Designing a nanobody against a rhodanese-related sulfurtransferase

The target, a rhodanese-related sulfurtransferase from Owenweeksia hongkongensis: MFRLTKNKITLKIYNMKKLVYLMFPMLVFMASCGAQSTGDKDVTVAEAREMIKDDKVVIIDVRTPEEYEKGHLEGATLINFFGDDFDQKIAELPKDQEYLVYCHSGNRSGKAVKKMEEAGFTNTHNMTGGWSSWSAEVESKK

The starting nanobody, numbered sequentially rather than by an antibody scheme: QVQLQESGGGLVQPGGSLRLSCAASGTISRLDFMGWYRQAPGKERELVASILSIRYVYYAESVEGRFTISRDNVKNTLYLQMNSLKPEDTAMYYCRDLNYNSWGQGTQVTVSS

All structures and binding outcomes were computed rather than measured.

After the binder substitutions Tyr56 to Phe in CDR2 and Asn99 to Phe in CDR3, the predicted affinity was about the same. Neither this candidate nor the starting nanobody could be placed reliably on the target, and the start remained the best design so far.

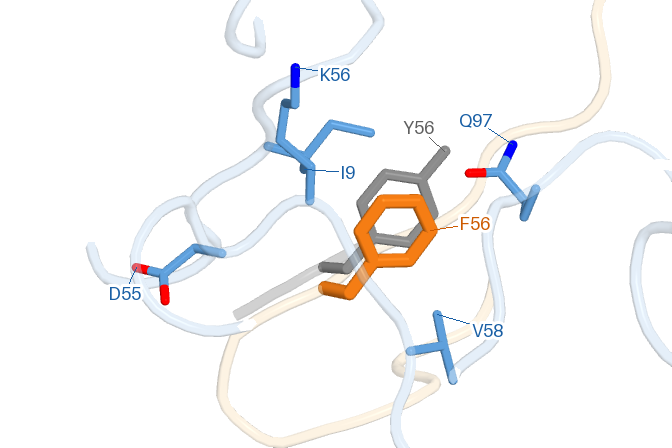
Tyr56 to Phe near target Asp55 and Val58, with the old binder laid onto the new pose (old side chain gray, new orange, target residues blue). Dashes in these pictures mark polar contacts in a single prediction; the text goes by what most predictions agree on, which may be fewer bonds.

When the binder carried Ile54 to Phe and Tyr56 to Glu, both in CDR2, its predicted affinity fell. Its placement was again uncertain, so no contacts could explain the loss.

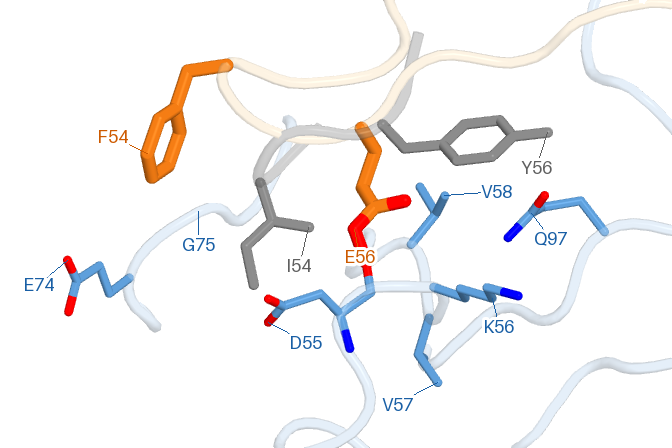
Ile54 to Phe and Tyr56 to Glu, with target Asp55, Val58 and Gly75.

Carrying Ser53 to Gln in CDR2 and Arg96 to Ser in CDR3, the binder was predicted to bind worse than the start. With no dependable pose, the cause stayed unknown.

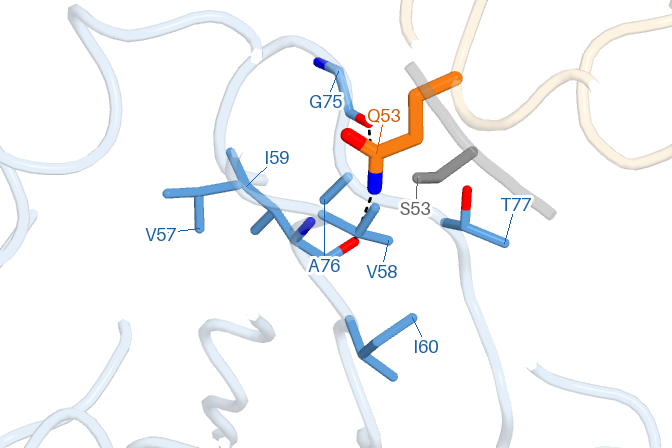
Ser53 to Gln, with target Val58, Gly75 and Thr77.

Tyr56 to His in CDR2 and Leu98 to Tyr in CDR3 brought a predicted gain in binding, and both were kept. A defined pose emerged. Binder His56 hydrogen-bonded to the backbone of target Asp55 and rested against target Val58, while binder Tyr98 made a backbone hydrogen bond to target Lys89 and lay against target Glu92. Either substitution, or both, could have been responsible.

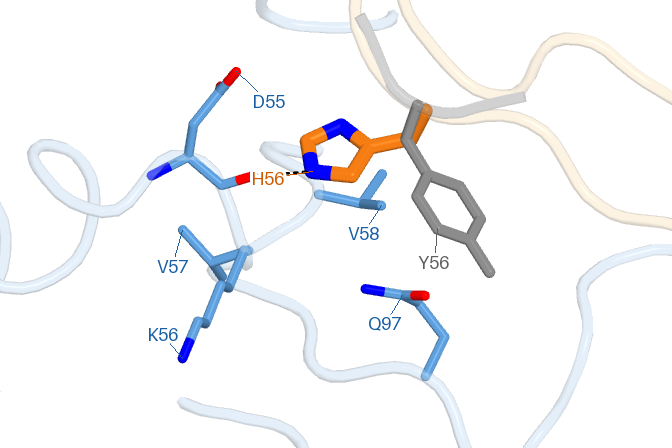
Tyr56 to His, with target Asp55, Val58 and Gln97.

In a word, the prediction for Phe33 to Trp in CDR1 with Tyr98 to Ile was better, and this became the best design so far. Binder Phe33 had contacted target Thr77, Ile79 and Leu93; the larger indole kept these and reached target Lys89 and Glu92. Binder Ile98 only grazed target Lys89, and the pose shifted, bringing binder Arg30 against target Tyr68 and Leu78. Broader coverage of the hydrophobic patch plausibly helped, though neither substitution was tested alone.

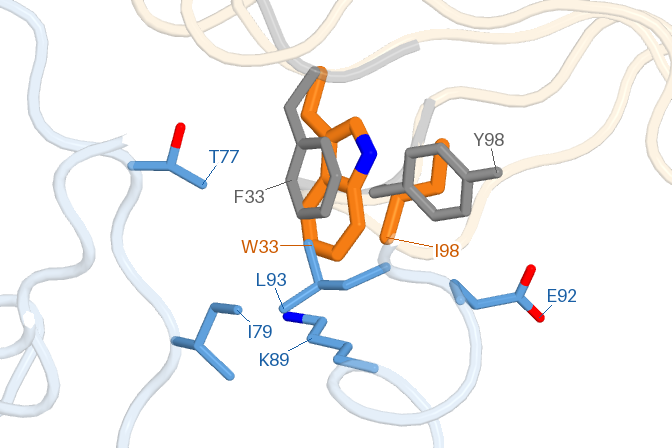
Phe33 to Trp and Tyr98 to Ile near target Ile79, Lys89 and Leu93, with the old binder laid onto the new pose.

The candidate with Ser53 to Val and Val57 to Tyr, both in CDR2, looked like a far worse binder in the model. Binder Ser53 had hydrogen-bonded to target Thr77 and the backbone of target Gly75, whereas valine, lacking a hydroxyl, only brushed them. Binder position 57 made no lasting contact with either side chain, so the lost bonds were the likelier cause.

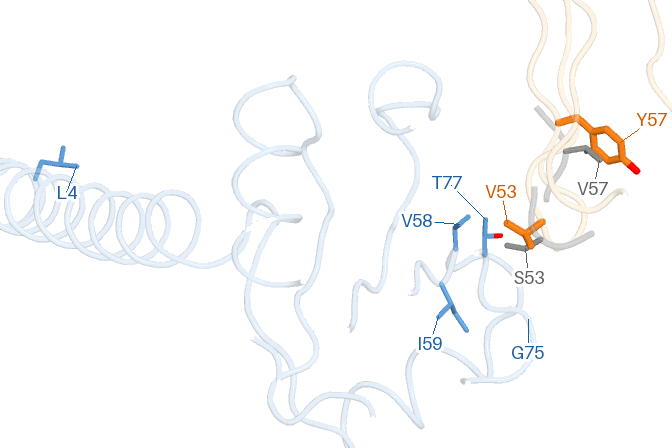
Ser53 to Val and Val57 to Tyr, with target Gly75 and Thr77.

After Asp32 to Asn in CDR1, the predicted affinity was lower. Binder Asp32 had only skimmed target Tyr68, Ala76 and Thr77, and the new amide hydrogen-bonded to that tyrosine. However, the pose moved and binder Arg30 left target Leu78. These contacts did not clearly explain the loss.

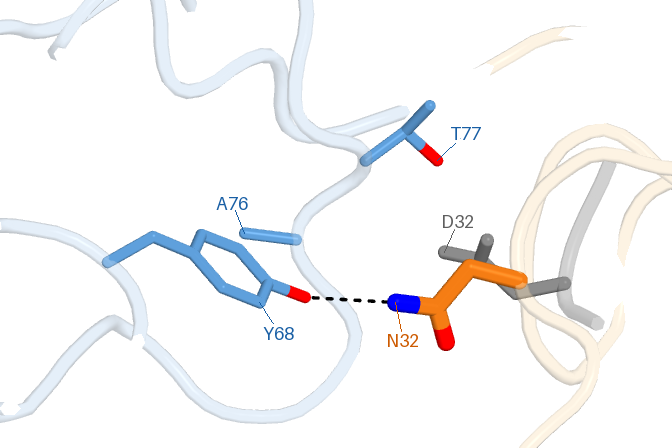
Asp32 to Asn, with target Tyr68, Ala76 and Thr77.

When the binder carried His56 to Arg, its predicted affinity fell sharply. Arginine kept the contacts with target Asp55 and Val58 but also lay against target Lys56. The pose shifted, separating binder Arg30 from target Tyr68 and Leu78, and binder Leu52 from target Leu93. A long, positive side chain beside a lysine may have been a poor fit.

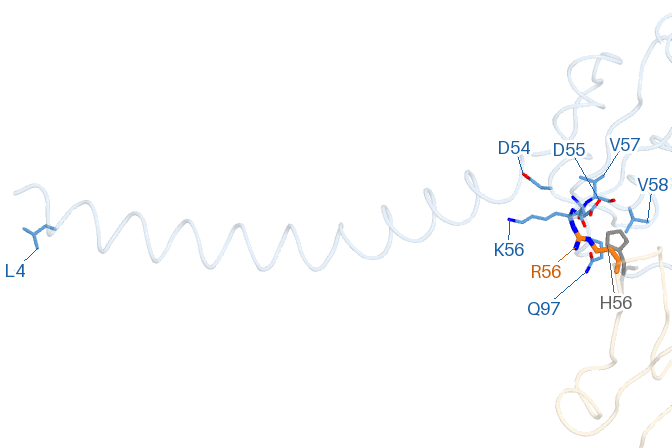
His56 to Arg, with target Asp55, Lys56 and Val58.

Carrying Asp32 to Asn and Asn99 to Pro, the binder was predicted to bind better than the best design so far, and both were kept. Binder Asn32 hydrogen-bonded to target Tyr68 and the backbone of target Ala76. Binder Pro99 retained a backbone hydrogen bond to target Lys89 and added packing against target Leu78. In the adjusted pose, binder Arg30 formed a salt bridge with target Glu69. Since Asp32 to Asn alone had hurt, proline made the difference in this pairing, perhaps by stiffening CDR3 while offering a nonpolar ring to the leucine.

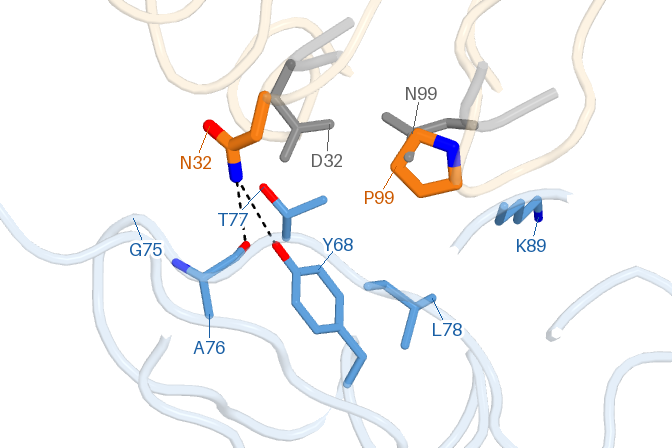
Asp32 to Asn and Asn99 to Pro, with target Tyr68, Ala76, Leu78 and Lys89.

Arg96 to Trp and Asn101 to Glu, both in CDR3, brought a large predicted loss, and no reliable pose remained. Binder Arg96 had formed a salt bridge with target Glu92, despite lying near the positive target Lys89, and binder Asn101 had hydrogen-bonded to target Asp85 and Lys89. Tryptophan could not replace that salt bridge, and glutamate may have repelled the aspartate.

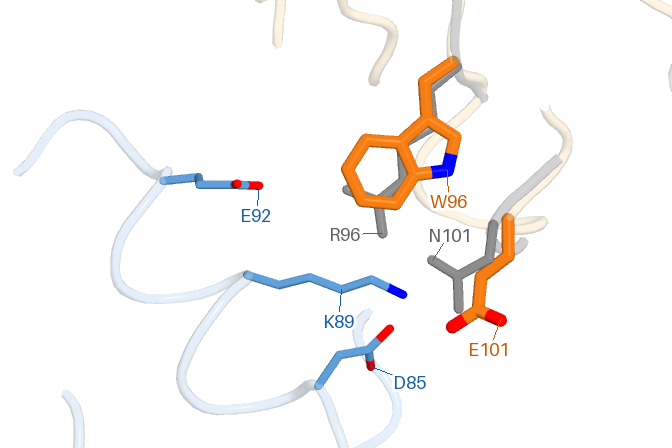
Arg96 to Trp and Asn101 to Glu, laid onto the earlier pose, with target Asp85, Lys89 and Glu92.

Summed up briefly, the prediction for Leu52 to Ser in CDR2 was far worse. Binder Leu52 had sat against target Val58 and Thr77, and with serine the binder could no longer be placed with confidence. A small polar side chain probably left this largely nonpolar surface uncovered.

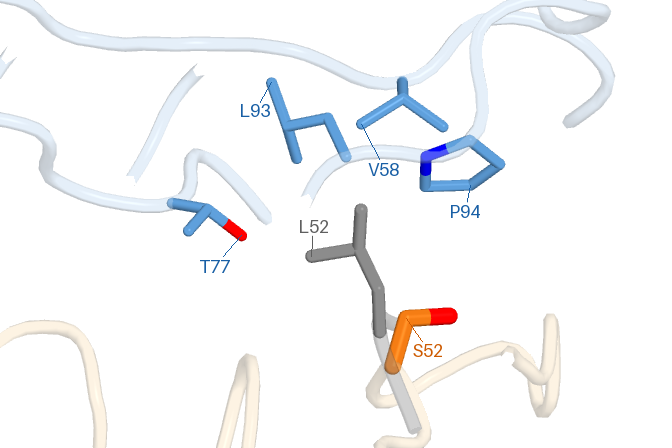
Leu52 to Ser, laid onto the earlier pose, with target Val58, Thr77 and Leu93.

The His56 to Val candidate looked like a better binder in the model and became the best design so far. Binder His56 had by then been touching target Val58 and Gln97 and hydrogen-bonding to the latter; valine kept both contacts without the bond. Binder Leu52 moved from target Thr77 onto target Leu93 and Pro94, and binder Tyr58 also met that proline. A compact hydrophobic residue may have let its neighbors settle more closely.

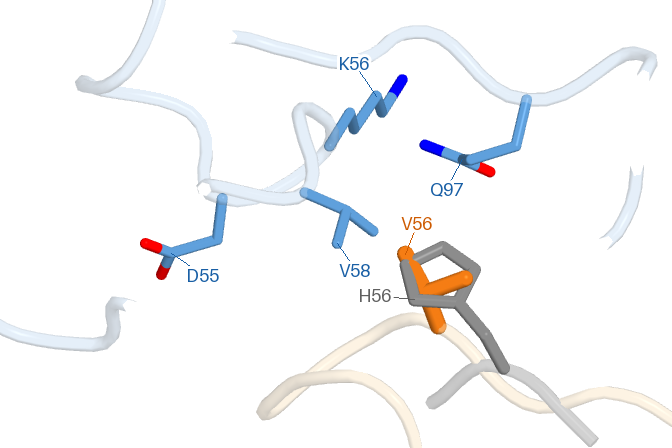
His56 to Val, with target Val58 and Gln97.

After Leu52 to Lys and Arg55 to Lys in CDR2, the predicted affinity was far lower and the pose became uncertain. Binder Leu52 had covered target Val58, Leu93 and Pro94, while binder Arg55 had made a salt bridge with target Asp55. Placing a charge on the nonpolar patch seemed the likelier problem, given the serine result, but the two effects were not separated.

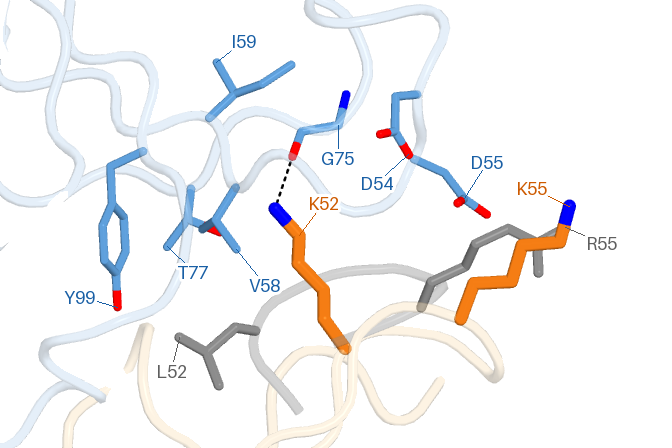
Leu52 to Lys and Arg55 to Lys, with target Asp55, Val58 and Thr77.

When the binder carried Trp33 to Phe and Pro99 to Ser, its predicted affinity dropped steeply. The smaller aromatic ring no longer reached target Lys89. Serine kept proline's contacts and added a hydrogen bond to the backbone of target Leu78, yet binder Asn32 lost its contacts with target Tyr68 and Thr77. Reduced coverage and a looser loop could both have contributed.

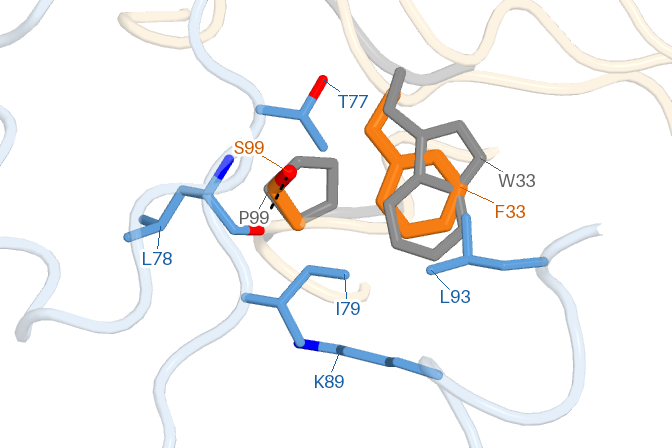
Trp33 to Phe and Pro99 to Ser, with target Leu78, Ile79 and Lys89.

Carrying Leu52 to Phe and Arg96 to Tyr, the binder was predicted to bind far worse than the best design so far. Phenylalanine kept target Leu93 and Pro94 but lost target Val58, and tyrosine found no stable partner. As the pose shifted, target Glu92 lost both its salt bridge and its hydrogen bond with binder Tyr37, and the salt bridge from binder Arg30 to target Glu69 broke. Losing these polar anchors probably mattered.

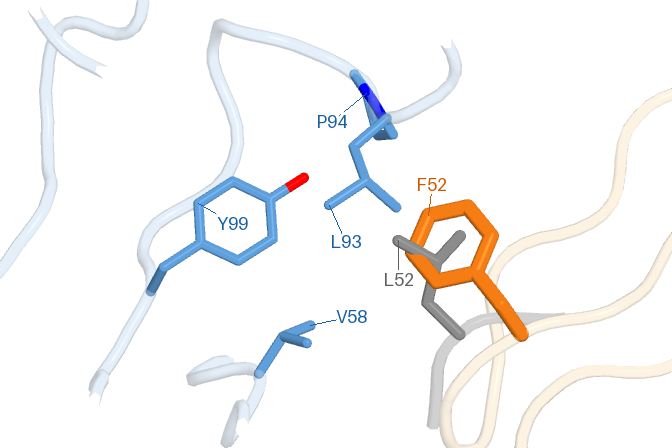
Leu52 to Phe, with target Val58, Leu93 and Pro94.

Pro99 to Tyr and Asn101 to Gln brought a large predicted loss. Tyrosine preserved proline's contacts, but the longer glutamine traded hydrogen bonds with target Asp85 and Lys89 for one with target Gln88. The pose moved, and binder Asn32 lost its hydrogen bonds. Both candidates that removed the proline thus disturbed binder Asn32, suggesting that the two positions worked together.

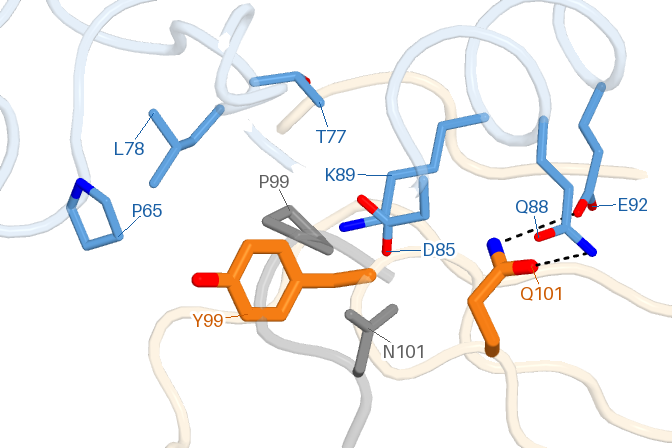
Pro99 to Tyr and Asn101 to Gln, with target Leu78, Asp85, Gln88 and Lys89.

The best design overall, predicted to bind far better than the start, carried Asp32 to Asn, Phe33 to Trp, Tyr56 to Val, Leu98 to Ile and Asn99 to Pro: QVQLQESGGGLVQPGGSLRLSCAASGTISRLNWMGWYRQAPGKERELVASILSIRVVYYAESVEGRFTISRDNVKNTLYLQMNSLKPEDTAMYYCRDIPYNSWGQGTQVTVSS

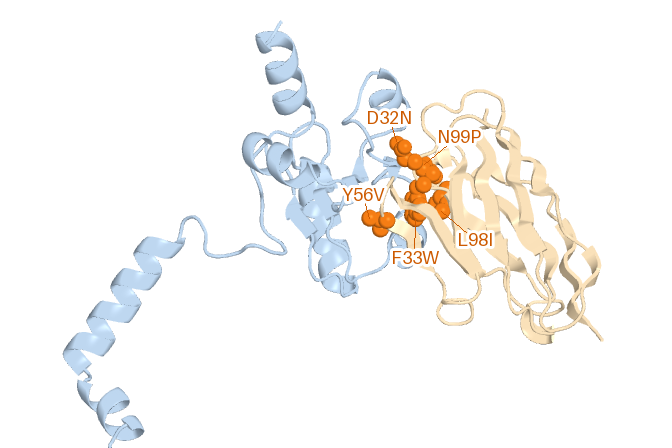
The final complex, with the target pale blue, the binder pale orange and side chains that differ from the start as orange spheres.

The predictions favored a hydrophobic center with well-matched side chains: a broad aromatic at binder position 33 over target Ile79 and Leu93, leucine at 52 against target Val58, Leu93 and Pro94, a compact valine at 56, and proline at 99 against target Leu78. Around it they favored polar anchors: binder Arg30, Arg55 and Arg96 facing target Glu69, Asp55 and Glu92 respectively, a small hydroxyl at binder position 53, and short amides at 101 and 32, the latter only alongside binder Pro99.

The predictions disfavored serine at binder position 52 and arginine at 56. With less certainty, because the substitutions came in pairs, they also argued against lysine or phenylalanine at 52, aromatics at 96, longer side chains at 101, and giving up binder Trp33, Ser53 or Pro99.